The target is a recombinase family protein from Vibrio vulnificus.

Target sequence: MKLGLIADDRDRDIQMRALCPVCDEVVVGDMTLLLSRLSPSDVVLVWRIDKLGRSLDELSKRIKDVHSAGAEVRFLHEHVSSRDLEVSQLIEVMRKLEV

Starting nanobody (VHH), numbered sequentially along the chain: QVQLVETGGGLVQTGGSLRLSCKASGRTLSTYTMGWFRQAPGKERDFVAKISSSGSSTTYADSVKGRFTISRDNASNMVYLLMNNLKPEDTAVYYCAARDERIIPLGGSEGAYYWGQGTQVTVSS

The predicted pose of the binder on its target:
Amino acid sequence: MKLGLIADDRDRDIQMRALCPVCDEVVVGDMTLLLSRLSPSDVVLVWRIDKLGRSLDELSKRIKDVHSAGAEVRFLHEHVSSRDLEVSQLIEVMRKLEV
Amino acid sequence: QVQLVETGGGLVQTGGSLRLSCKASGRTLSTYTMGWFRQAPGKERDFVAKISSSGSSTTYADSVKGRFTISRDNASNMVYLLMNNLKPEDTAVYYCAARDERIIPLGGSEGAYYWGQGTQVTVSS
């Protein structure tokens, strides 16, 4: 199943327009609710990386939680996956440099 | 998980009334849209009525407008369907349904709903 996650912010409409054509359902504003609906091999679609988390720690934790459910995150604007080695390595480097 | 149990079905004569009840357990329903659906033998499940999480917005199928009233009591986790002026074509199994309104189903995703077991309503001529 393809599940969209929409940040409940001022960009809600553009996220809806990007995600609705490609998802089976979307979840608004609640990561815990999204995680409760995941099955192994599901794909979480997010419009832009910053819509999954507002900090590198939040991003890292949320990606980890999705992977623990057997799923992955795909970012539409950046055209990357949370399983891409480059994305994982970049996030870890940015976390280590954060002061 | 949400568990839904319907009660109040039965046999009633044409022109009669019934009140269906749905008890929800497992979670509070404060963010849930609640609804009633029905399925006649050999037919697909049809929408009857829905009520927003606050109770401020209701929607009815055209076939039941003016005869049926949906209501909810969030303090008791109850949803009701008052059915007046019943007709033989209202004969069906009636299902209570719950959907968290933060989930927007696309392309007919029934997995977005929790369903009760159903209660039989039979309207005799």

All structures here are computed rather than measured, so every effect on binding should be read as a prediction.

The first variant combines L106→N and G111→S, both in the nanobody's CDR3, and ranks lower than the starting design. Originally, L106 rests against target C20, C23, D24 and E25 and forms a main-chain hydrogen bond with D24, while the backbone of G111 bonds to target R37. The variant cannot be placed reliably on the target. Losing a hydrophobic side chain or a flexible glycine could each be responsible.

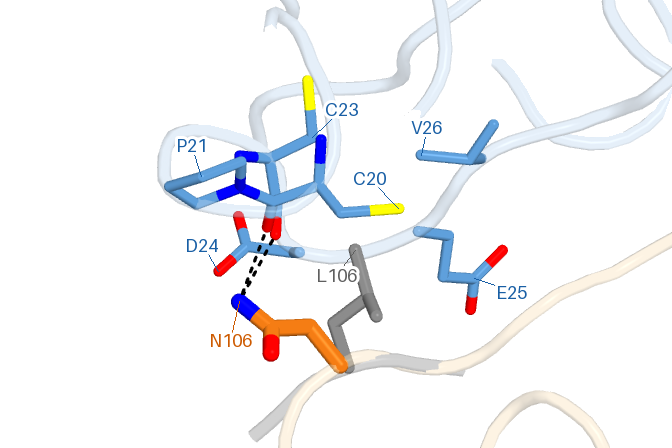
L106→N beside target C20, P21 and C23 to V26, with the old side chain gray, the new one orange and target residues blue. Dashes in these pictures mark polar contacts in a single prediction; the text goes by what most predictions agree on, which may be fewer bonds.

With L106→I alone, predicted affinity increases. Isoleucine keeps the leucine's contacts and also reaches target V26, while nanobody I104 gains a contact with target V28. The branch nearer the backbone may fit this site better while preserving its hydrophobic character. This variant becomes the incumbent, the design against which further substitutions are judged.

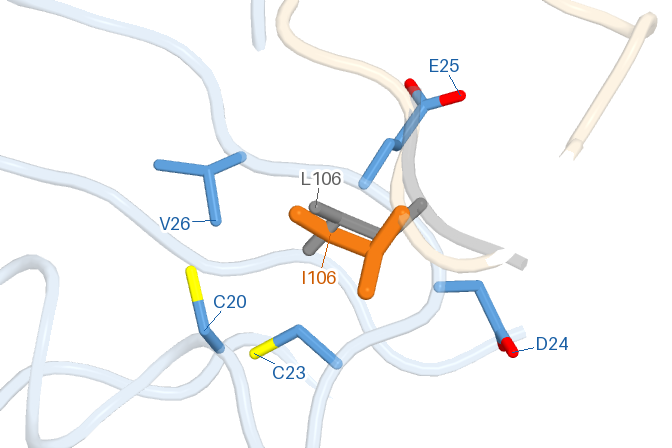
L106→I with target C20 and C23 to V26.

A112→S, also in CDR3, comes out far behind in the prediction. The alanine only grazes target E25 and R37, yet the serine variant has no dependable bound arrangement. Such marginal contacts do not explain so large an effect, and the alanine stays.

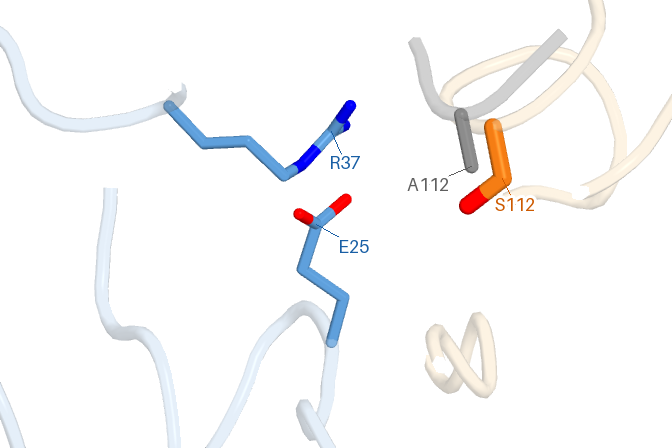
A112→S with target E25 and R37.

The pair G107→R and G108→N is superior by the score. Neither CDR3 glycine has a steady contact with the target. R107 now hydrogen-bonds to the backbone of target C20, P21 and C23 and lies against D24, while N108 touches target M1 and D24 and hydrogen-bonds to E25. Both also form main-chain bonds with D24. Arginine's several donor groups are well suited to the exposed carbonyls of a loop, although the gain cannot be divided between the two substitutions. Both are carried forward.

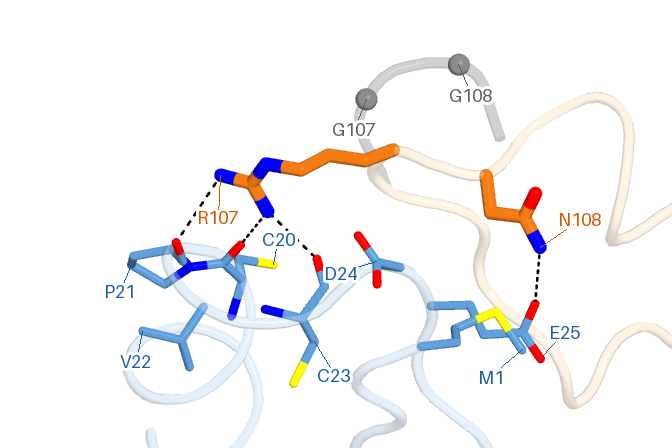
G107→R and G108→N with target M1 and C20 to E25.

Introducing I104→P together with R107→Y makes the nanobody far less likely to bind, by the model. In the incumbent, I104 contacts target M16 and V28 and pairs its backbone with V26, while R107 bonds to the target loop from C20 to D24. No trustworthy placement emerges for the variant. Proline lacks the amide hydrogen used in strand pairing, and tyrosine cannot reproduce arginine's array of donors, so either could contribute.

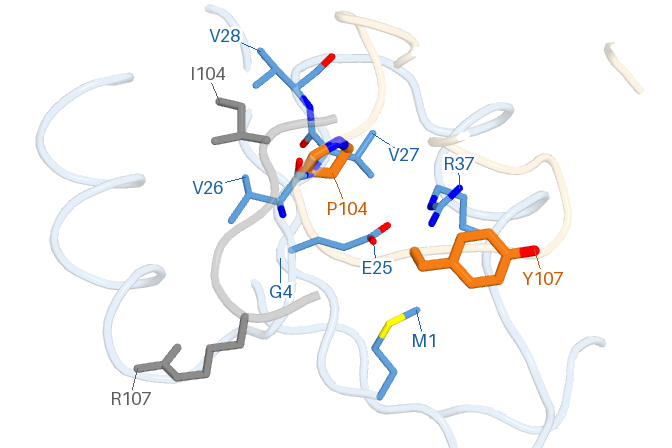
R107→Y and I104→P, laid onto the earlier design's pose, with target M1, G4, E25 to V28 and R37.

R102→F ranks lower than the incumbent. This CDR3 arginine forms a salt bridge with target D30, leans on L33 and makes a main-chain bond with V28. Phenylalanine keeps that bond and settles against V28, but gives up the other two interactions, and nanobody I106 loses touch with target C20. An aromatic contact appears to be a poor exchange for a positive charge beside an acidic residue.

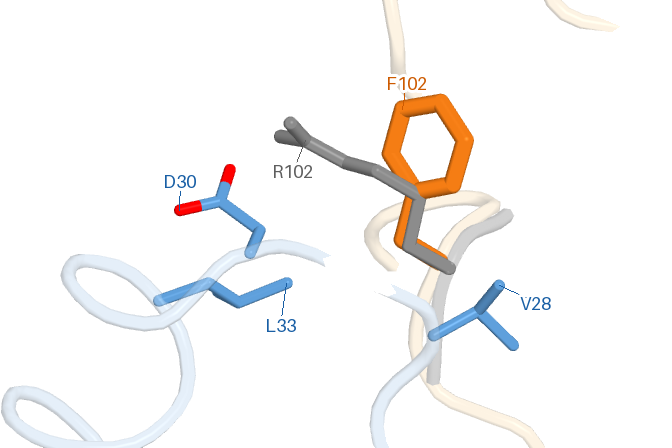
R102→F with target V28, D30 and L33.

Predicted affinity decreases with T31→S and I106→V. Position 31, in CDR1, has no consistent contact with the target as either residue. V106 retains the isoleucine's contact with target C20 and its main-chain bond with D24, and also rests against D24. Next door, nanobody R107 gains a salt bridge with target D24 but loses its bond to the C20 backbone. The shorter valine may shift the loop unfavorably, though its effect is not isolated.

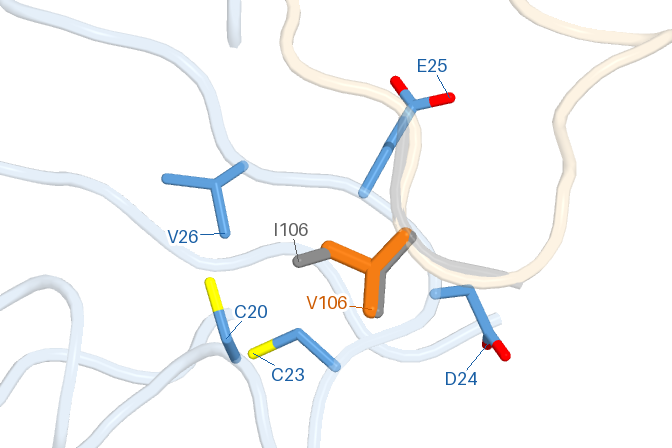
I106→V with target C20 and C23 to V26.

The single substitution I106→T is far inferior by the score. Where isoleucine sits against target C20 and bonds to the D24 backbone, the threonine variant yields no reliable docked structure. Threonine is branched like isoleucine but smaller and polar, which suggests that branching alone is not enough here.

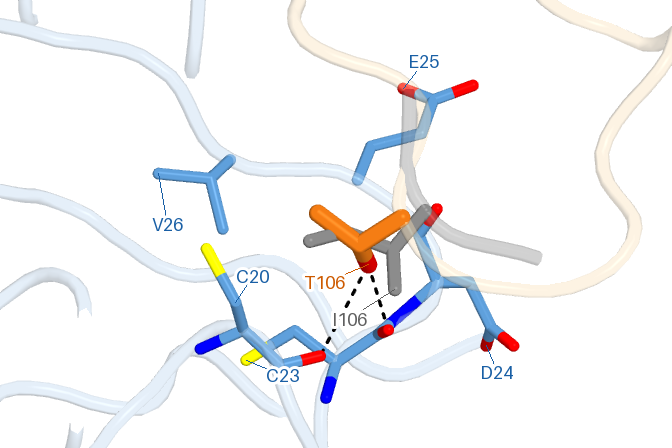
I106→T with target C20 and C23 to V26.

A variant carrying R107→I and G111→D comes out behind in the prediction. I107 keeps the main-chain bond with target D24, but its hydrocarbon side chain cannot replace the arginine's bonds to C20, P21 and C23. Nanobody N108 also loses its contacts with target M1 and D24, including the main-chain bond. D111 bonds through its backbone to target R37 just as glycine does, without forming a salt bridge. The visible losses cluster around position 107, but the aspartate may share responsibility.

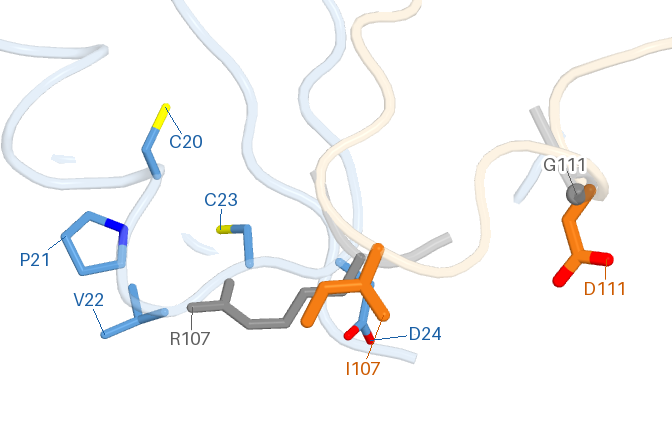
The R107→I and G111→D variant with target C20 to D24.

With I106→K, predicted affinity decreases sharply. The isoleucine's contact with target C20 and bond with D24 give way to a complex that cannot be modeled with confidence. Although target D24 and E25 are acidic and close by, the site seems to prefer a compact hydrophobic group to a long, charged one.

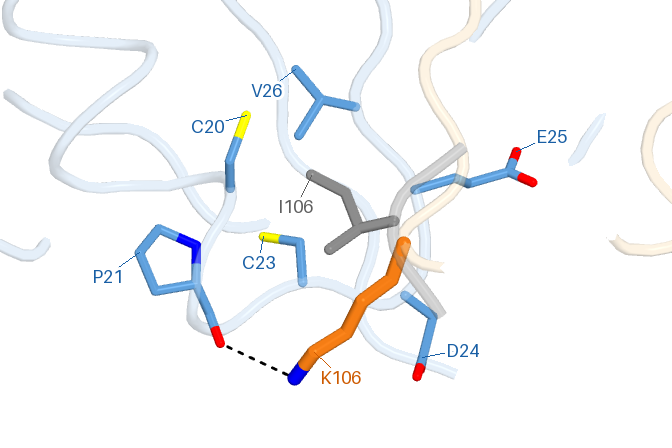
I106→K with target C20, P21 and C23 to V26.

P105→L, in the middle of CDR3, is inferior by the score. Both residues only brush target D24 and E25, so the contacts offer no explanation. Proline restricts the backbone and may help hold its neighbors, nanobody I104 and I106, in position.

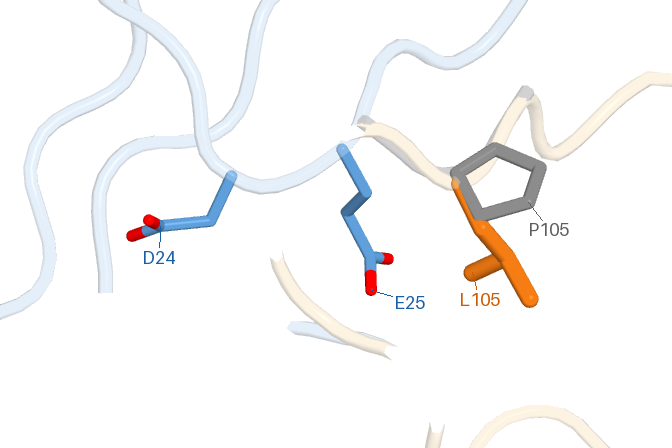
P105→L with target D24 and E25.

Combining L29→I with I106→V leaves the nanobody less likely to bind, by the model. CDR1 position 29 makes no lasting contact with the target before or after. Valine again keeps the contact with target C20 and the main-chain bond with D24, and adds some packing against D24. Two unfavorable variants now share this valine, which casts suspicion on its smaller size, but each also carries a CDR1 change.

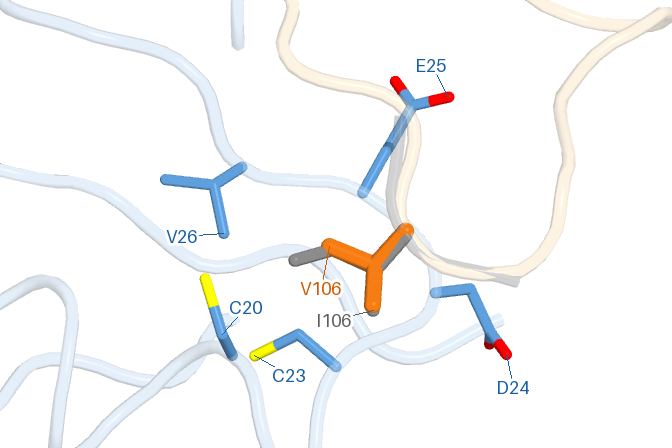
I106→V, from the variant that includes L29→I, with target C20 and C23 to V26.

On its own, I106→N ranks lower. Asparagine hydrogen-bonds to the backbone of target C20 and C23, but the isoleucine's packing against C20 and its main-chain bond with D24 both disappear. The new polar bonds apparently fail to compensate, in keeping with the other polar residues tried here.

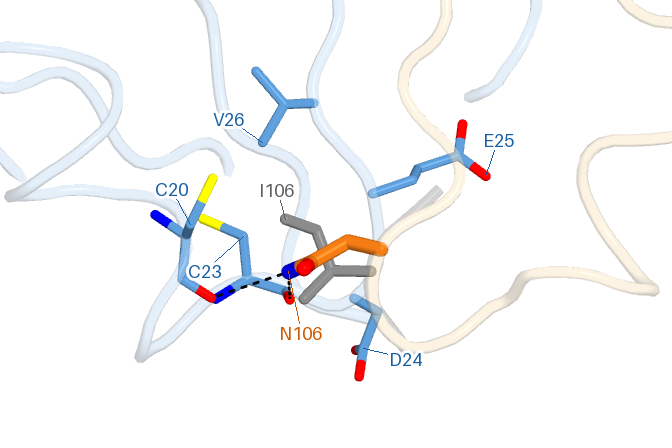
I106→N with target C20 and C23 to V26.

D100→H, in CDR3, comes out ahead in the prediction. Both side chains lie against target L33, and the contacts that change belong to nanobody R102. That arginine leaves target D30 and L33, forms a salt bridge with target D8 and adds a hydrogen bond to the V28 backbone. Removing a negative charge near an acidic part of the target may help, as may the arginine's new position. The histidine joins the incumbent.

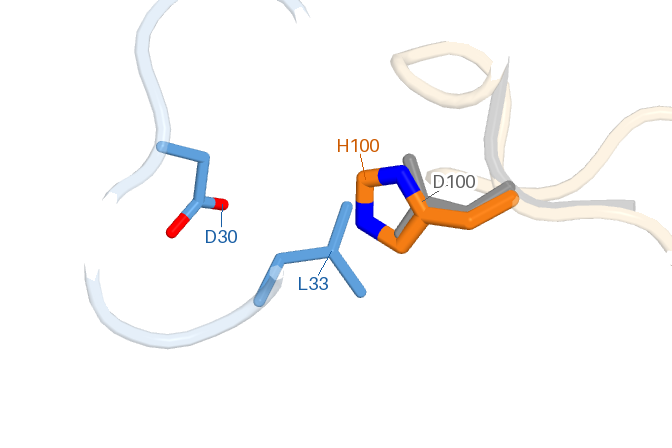
D100→H with target D30 and L33.

When A112→S is made in this updated incumbent, predicted affinity increases. Serine, like alanine, only skims target E25 and R37. Meanwhile, nanobody R107 no longer lies against target D24, and nanobody N108 parts from target M1, so the contacts do not account for the gain. The same substitution fared far worse before positions 100, 107 and 108 changed, suggesting dependence on the surrounding loop or uncertainty in the prediction. S112 is retained.

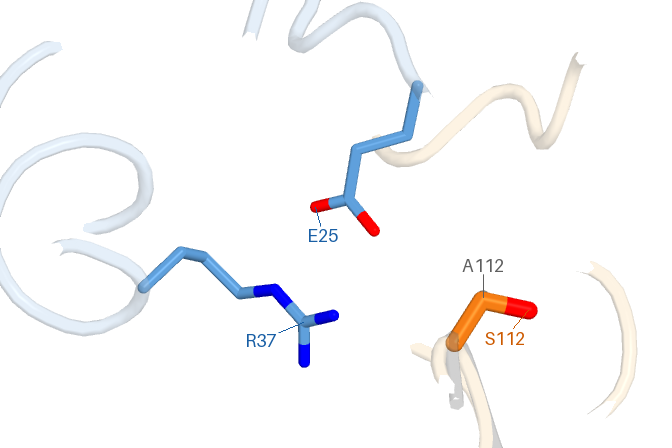
A112→S in the updated design, with target E25 and R37.

I103→V ranks about level with the incumbent. Valine contacts the same target residues as isoleucine, namely E25, L33 and R37, and the backbone bond to R37 passes from nanobody G111 to S112. This CDR3 position seems to tolerate a slightly smaller hydrophobic side chain. With no clear gain, isoleucine remains.

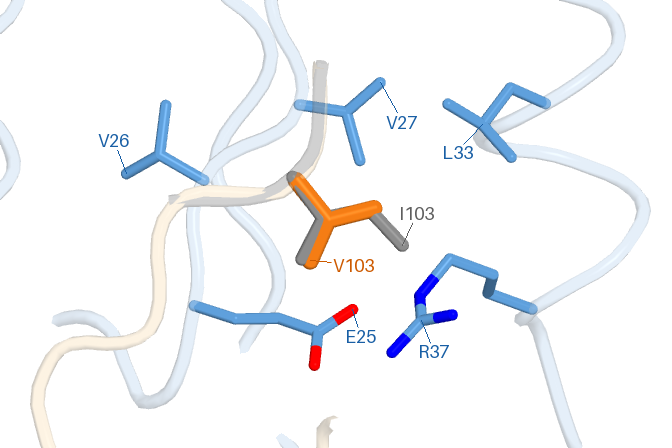
I103→V with target E25 to V27, L33 and R37.

The S112→K variant is far less likely to bind, by the model. Lysine makes fuller contact than serine, reaching target M1, E25 and R37, but it brings a positive charge close to that of R37. The backbone bond from nanobody G111 to target R37 is also lost. Repulsion and crowding plausibly outweigh the added contact.

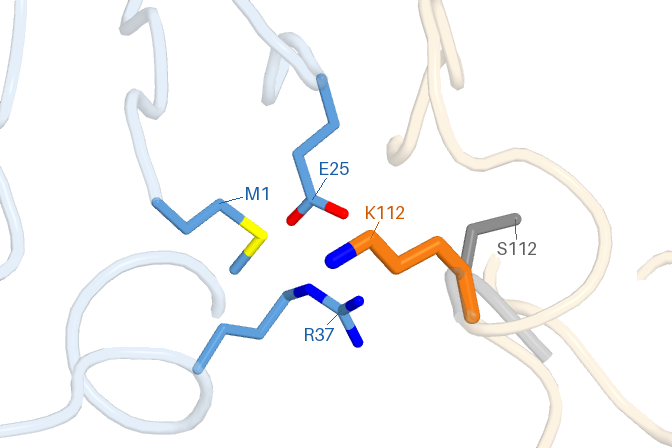
S112→K with target M1, E25 and R37.

I104→S comes out far behind in the prediction. Serine preserves the main-chain bond with target V26 but loses the isoleucine's contacts with M16 and V28. Backbone pairing therefore seems insufficient without a side chain that covers this hydrophobic patch.

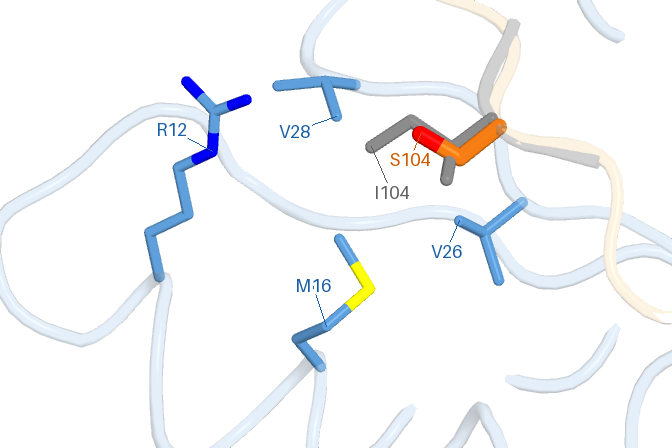
I104→S with target R12, M16, V26 and V28.

The best design overall carries D100→H, L106→I, G107→R, G108→N and A112→S. It ranks far higher than the starting nanobody, and its predicted interface is of moderate confidence.

Final sequence: QVQLVETGGGLVQTGGSLRLSCKASGRTLSTYTMGWFRQAPGKERDFVAKISSSGSSTTYADSVKGRFTISRDNASNMVYLLMNNLKPEDTAVYYCAARHERIIPIRNSEGSYYWGQGTQVTVSS

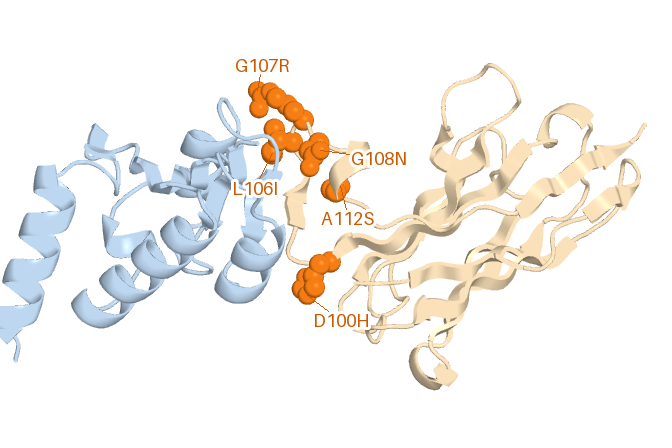
The final complex, with the target pale blue, the nanobody pale orange and side chains that differ from the start shown as orange spheres.

The predictions favor a CDR3 that runs along the target's E25 to V28 strand and the loop before it, with nanobody residues 102, 104 and 106 making main-chain bonds to target V28, V26 and D24. Hydrophobic side chains support this pairing. Isoleucine is favored at 104, over target M16 and V28, and is the best residue tried at 106, beside target C20. Either isoleucine or valine serves at 103, against target E25, L33 and R37.

Polar groups are favored on either side of this core: arginine at 102 for a target aspartate, arginine at 107 for the backbone of target C20, P21 and C23, and asparagine at 108 for target E25, the last two having been introduced only together. Histidine is preferred to aspartate at 100, and proline to leucine at 105. Near target R37, the favored arrangement keeps the backbone bond from nanobody G111 and a small residue at 112, where serine helps only in the later loop sequence. The predictions argue against polar or charged residues at 106, serine or probably proline at 104, phenylalanine in place of the charge at 102, and a lysine next to target R37.